The target is a bacterial IS3 family transposase, or possibly one domain of it, with this sequence: MTPNILDQNFTTDQPNKIWVTDITYINTNEGWLYLAAIIDLYSRMVVGWSMSNSINKQLVIDALLMAVDRCKPVKNLVFHSDQGSQYTSKNYQFLLNTKSIISSMSHKGCCYDNAVSESFFSSLKRELLIDTSQHSAQQARTAIFEYIEIFYNKQRRHSTINYCIPEKFDSSFS

Its site is a largely helical surface bordered by loops, and the design facing it is a 65-residue minibinder that starts as: MTPFERFMNAFFIALRLLRDPANIPKIIQLFKDLLKIYDKMPDSDDLRYYKAMAERNVRRWEARQ

The target's Phe145, Ile150, Phe151, Ile165 and Phe169 offer hydrophobic surface, with polar Gln139, Thr142, Glu146, Lys154 and Arg157 alongside. The binder presents helices 1 and 3. Throughout, residues numbered above 100 are the target's and the rest are the binder's. Nothing here is measured: structures are predicted, and each effect is judged from the computed interface. Every variant is built on and compared with the best design so far, called the reference.

Phe7→Tyr + Arg19→Asp is expected to enhance affinity. Tyr7, in helix 1, still rests on the target's Thr142 and adds a hydrogen bond to Glu146. In the following loop, Arg19 only grazes the like-charged Arg157, whereas Asp19 forms a salt bridge with it. Either gain could outweigh the loss of Arg56's salt bridge to Glu146, and both mutations pass into the reference.

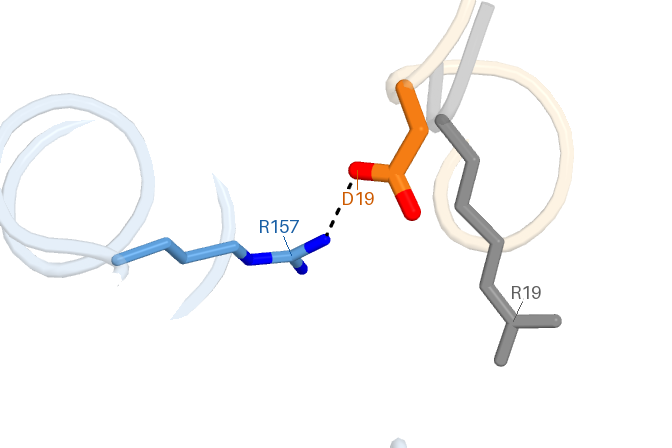
Arg19→Asp beside Arg157, with the old side chain gray, the new one orange and the target blue. Dashes in these pictures mark polar contacts in a single prediction; only those that persist from model to model count as bonds in the text.

Arg16→Val + Leu18→Lys scores far below the reference. Arg16 ordinarily pairs with the target's Glu167 and Leu18 lies against Ile150, but this variant cannot be placed reliably. Removing a salt bridge and putting a charge on hydrophobic surface may both contribute.

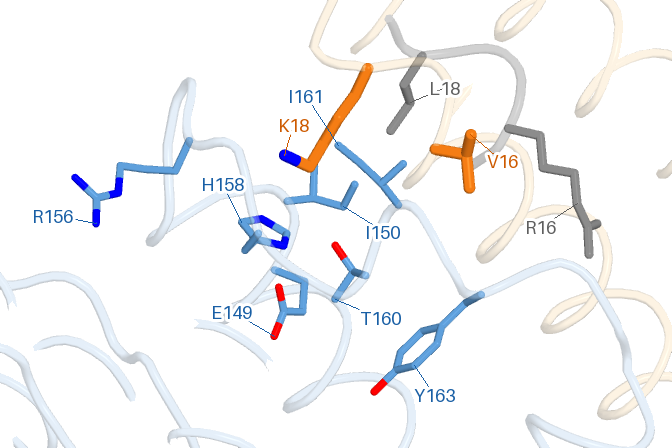
Arg16→Val + Leu18→Lys, with target residues including Glu149, Ile150 and Tyr163.

With Asp19→Tyr, predicted affinity falls. The salt bridge to the target's Arg157 disappears, tyrosine finds no stable partner, and Phe12 and Leu15 lose some packing. This suggests that the carboxylate is useful in its own right.

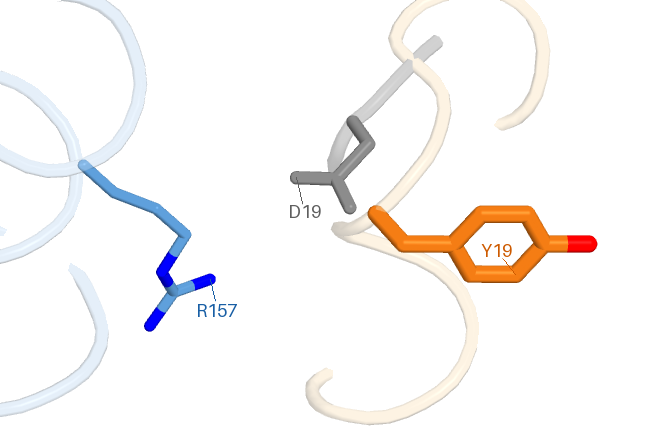
Asp19→Tyr beside the target's Arg157.

Leu18→Phe is predicted to be deleterious. The ring lies against the target's Lys154 instead of Ile150, so the smaller, branched leucine seems better shaped for the hydrophobic contact.

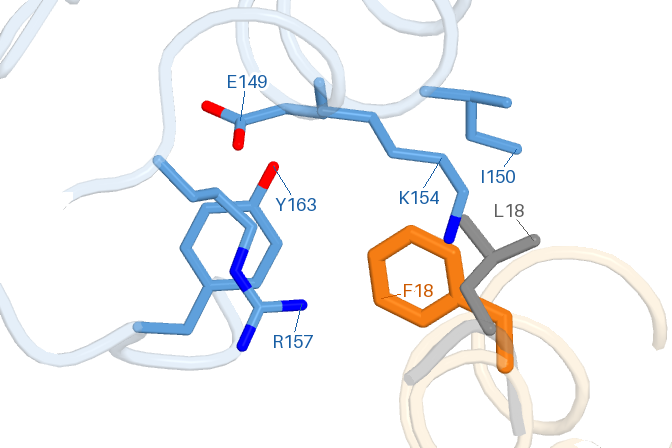
Leu18→Phe near the target's Ile150, Lys154 and Arg157.

Met8→Leu is expected to reduce affinity sharply. Met8 reaches from helix 1 to the target's Phe145 and Phe169, and with leucine the pose becomes uncertain. Both are hydrophobic, so methionine's length and flexibility probably matter among these rings.

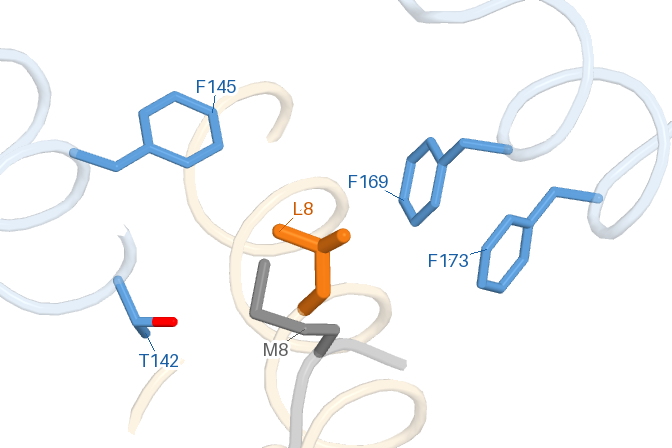
Met8→Leu with the target's Thr142, Phe145, Phe169 and Phe173.

Predicted affinity falls steeply for Leu18→Phe + Arg60→Ala, and no dependable complex emerges. In the reference, Leu18 meets the target's Ile150, while Arg60 in helix 3 lies on Phe151. The pair fares worse than Leu18→Phe alone, suggesting an added cost from shortening residue 60.

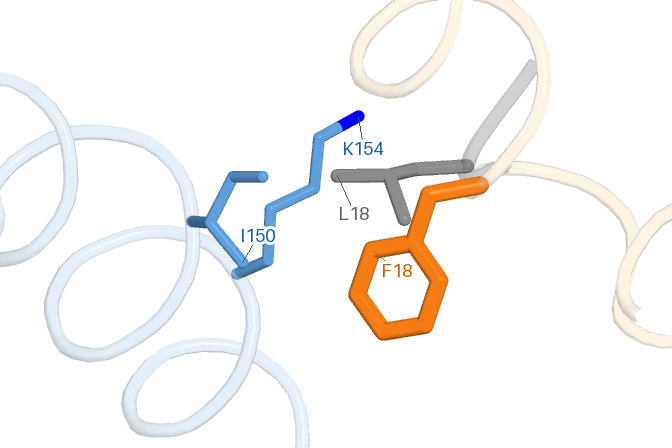
The Leu18→Phe mutation of this pair, beside the target's Ile150 and Lys154.

Tyr50→Gln is predicted to be strongly deleterious. This helix 3 tyrosine both packs against and hydrogen-bonds to the target's Thr142, and without it the binder's placement is unresolved. Glutamine can hydrogen-bond too, but presumably cannot supply the ring's surface and reach.

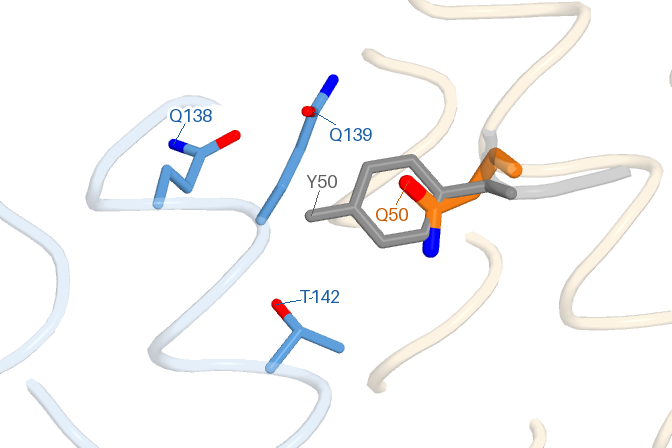
Tyr50→Gln overlaid on the reference pose, with the target's Gln138, Gln139 and Thr142.

Arg56→Pro scores far below the reference and yields no trustworthy pose. Arg56 only brushes the target's Leu129 and Ile130, so lost contacts explain little. More likely, proline, which lacks a backbone NH, disrupts helix 3.

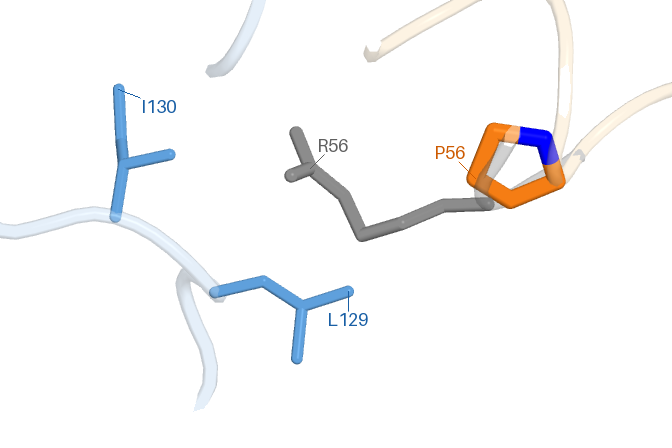
Arg56→Pro near the target's Leu129 and Ile130.

Asp45→Ala is expected to reduce affinity. Asp45 hydrogen-bonds to the target's Gln139, which alanine scarcely reaches. Elsewhere Arg56 gains contact with Leu129 and Leu15 loses Ile150, but the missing hydrogen bond is the simplest explanation.

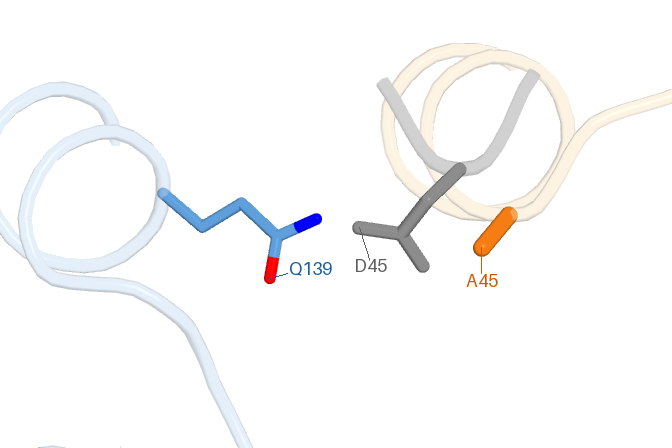
Asp45→Ala beside the target's Gln139.

For Arg16→Lys + Met53→His, predicted affinity falls, and the binding mode is uncertain. In the reference, Arg16 pairs with the target's Glu167 and Met53 touches Thr142. Lysine keeps the charge with different geometry, while histidine is stiffer and more polar than methionine; either could be responsible.

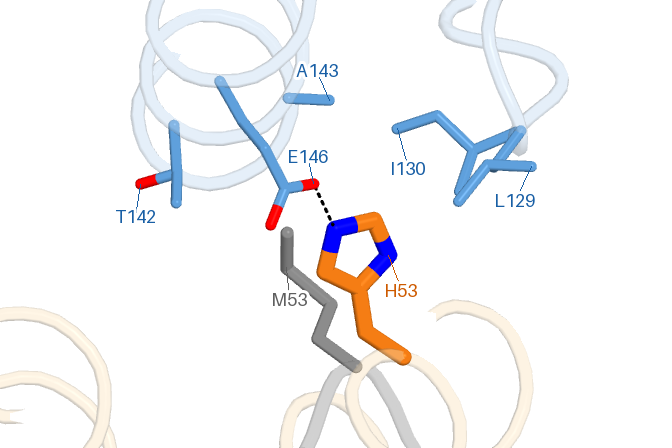
Met53→His with the target's Leu129, Ile130, Thr142, Ala143 and Glu146.

Leu15→Lys + Met53→Gln is predicted to be highly deleterious, with no convincing docked arrangement. Leu15 normally nestles among the target's Glu149, Ile150 and Ile165. Burying lysine between the isoleucines is probably costly, although the more polar residue 53, facing Thr142, may share the blame.

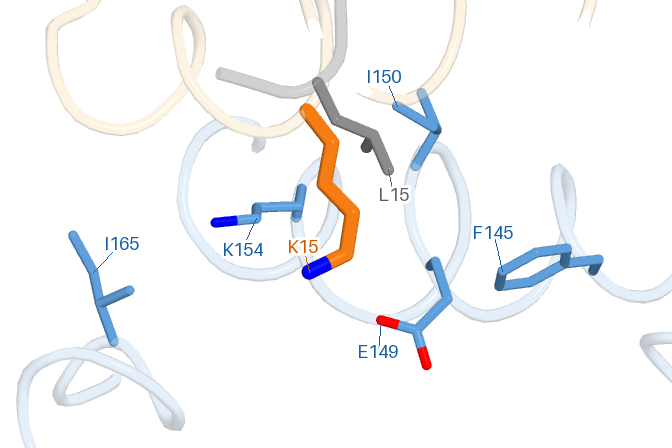
Leu15→Lys amid the target's Phe145, Glu149, Ile150, Lys154 and Ile165.

Tyr50→Gln + Arg64→Met scores below the reference. It removes the tyrosine that engages the target's Thr142, along with a positive charge close to Lys154. The drop is smaller than for Tyr50→Gln alone, perhaps through relieved repulsion, but neither variant has a reliable pose to support that reading.

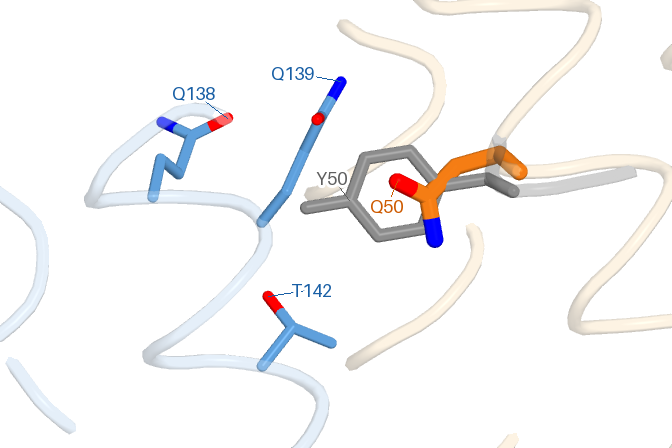
Tyr50→Gln from this pair, overlaid on the reference pose near the target's Gln138, Gln139 and Thr142.

With Phe11→Leu, predicted affinity rises substantially. Leucine meets the same target residues as phenylalanine: Phe145, Glu146 and Ile150. The differences lie around it, as Met8 gains Thr142 and Phe173 and Leu15 gains Pro166, while Met53 leaves Thr142. The smaller side chain may let helix 1 settle more snugly, and this variant becomes the reference.

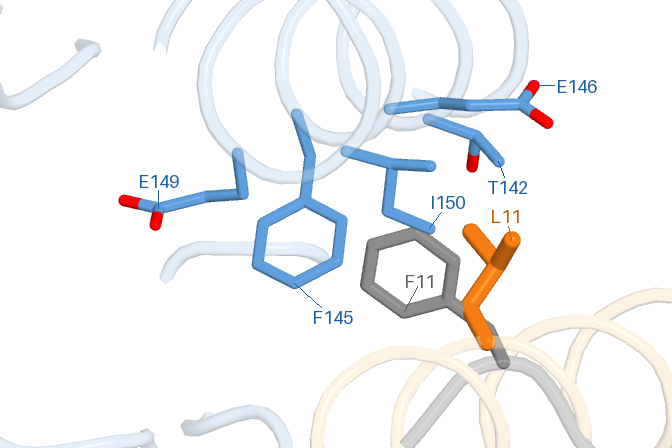
Phe11→Leu with target residues including Phe145, Glu146 and Ile150.

Tyr49→Ser + Met53→Trp is expected to reduce affinity greatly. Tyr49 covers the target's Ile130, His135 and Gln139 and hydrogen-bonds to the Gln139 backbone; serine makes only a hydrogen bond to His135. Trp53 spreads well beyond methionine's contact with Ala143 and bonds to Glu146, yet Asp45, Asp46 and Tyr50 all lose their hydrogen bonds to the target. The extra bulk apparently cannot compensate for that network, though the two mutations' effects are not separable.

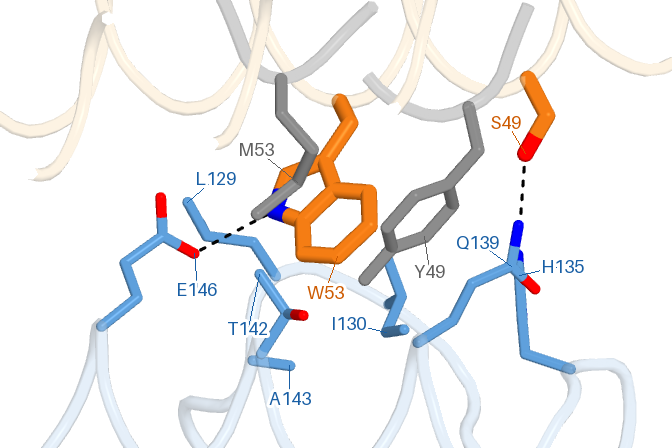
Tyr49→Ser + Met53→Trp with target residues including Ile130, His135, Gln139 and Glu146.

Ala14→Val is predicted to be beneficial. Alanine makes no consistent contact, whereas valine reaches the target's Ile150, plausibly filling a small gap in the hydrophobic face of helix 1. Val14 joins the reference.

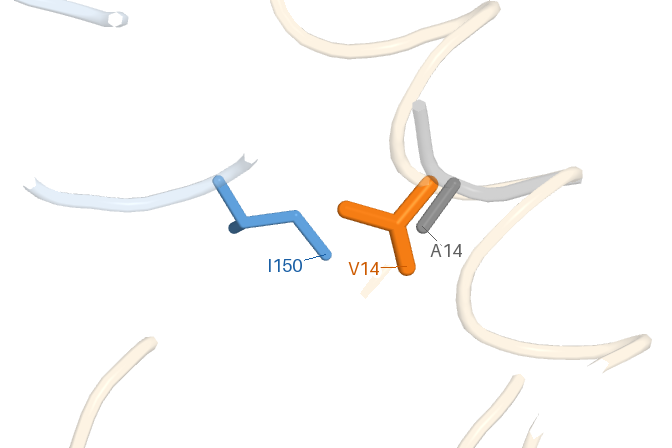
Ala14→Val beside the target's Ile150.

Leu15→Val is predicted to be neutral. Valine retains the target's Ile150 and Ile165 and trades Glu149 and Pro166 for Phe145. Gains and losses elsewhere seem to balance too, and the reference keeps leucine.

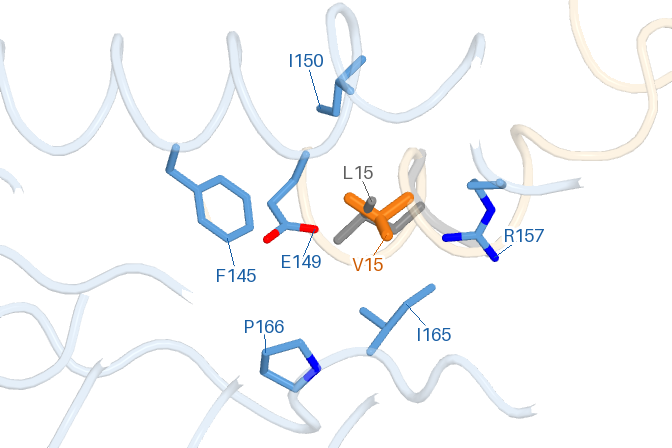
Leu15→Val with target residues including Phe145, Ile150, Ile165 and Pro166.

Tyr7→Lys scores far below the reference. Lysine still touches the target's Thr142 and forms a salt bridge with Glu146, but the ring's packing against that glutamate is gone, as is Asp45's hydrogen bond to Gln139. Complementary charge appears a poor substitute for aromatic surface here.

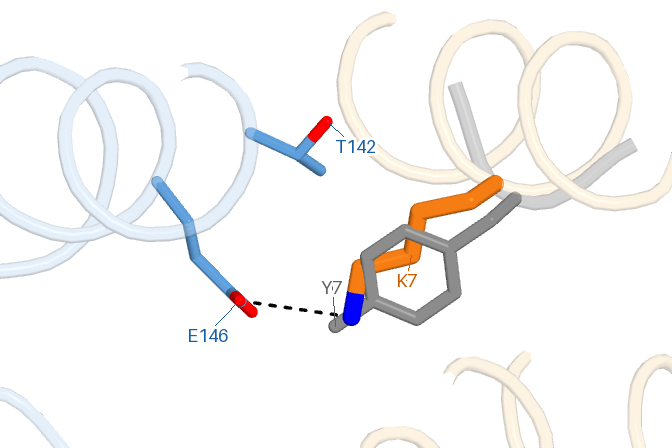
Tyr7→Lys beside the target's Thr142 and Glu146.

Arg60→Tyr leaves predicted affinity about unchanged. Tyrosine lies on the target's Phe151 as arginine does, although Trp61 and Arg64 lose contact with that ring. A sizeable side chain may matter more than charge at this position, and Arg60 stays.

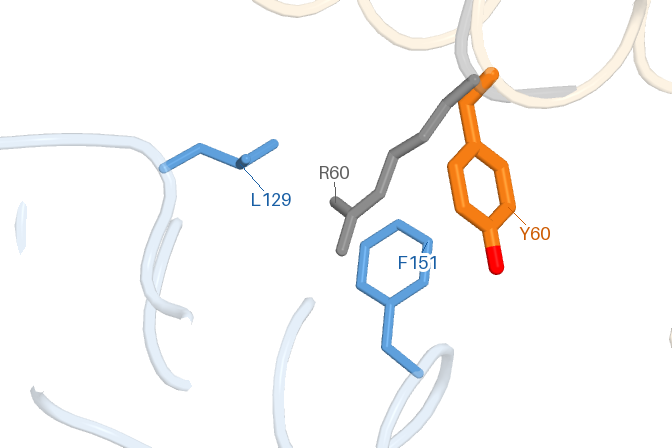
Arg60→Tyr with the target's Leu129 and Phe151.

The best design overall carries Phe7→Tyr + Phe11→Leu + Ala14→Val + Arg19→Asp, scores far above the start and has a confidently predicted interface. Its sequence is: MTPFERYMNALFIVLRLLDDPANIPKIIQLFKDLLKIYDKMPDSDDLRYYKAMAERNVRRWEARQ

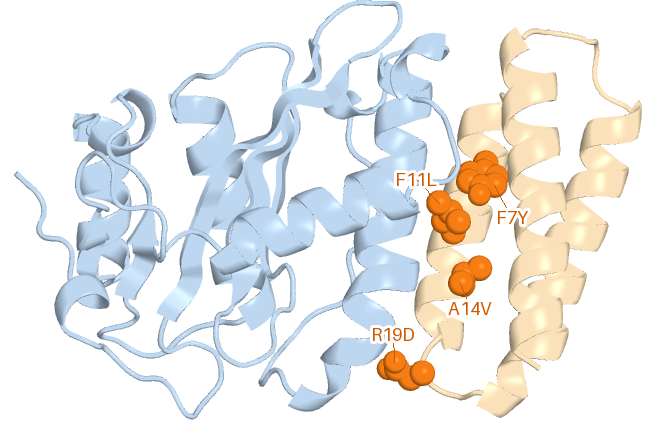
The whole final complex, with the target pale blue, the binder pale orange and the side chains that differ from the start as orange spheres.

Against this target, the predictions favor a closely fitted hydrophobic face on helix 1, covering the target's Phe145, Ile150, Ile165 and Phe169. That means flexible methionine at 8, leucine rather than phenylalanine at 11 and 18, valine at 14, and leucine or valine at 15, with Phe12 alongside. At the margins, they favor tyrosine at 7 against Thr142 and Glu146, and an acidic residue at 19 opposite Arg157.

On helix 3, they favor keeping Asp45, Asp46, Tyr49 and Tyr50 hydrogen-bonded to the target's Gln139 and Thr142, and a large side chain at 60 over Phe151. They disfavor proline within this helix, loss of the ring at 7 or 50 and, on the weaker evidence of paired mutations, lysine at 15 or 18. Added bulk or charge is predicted to help only where it fits the surrounding packing and hydrogen bonds.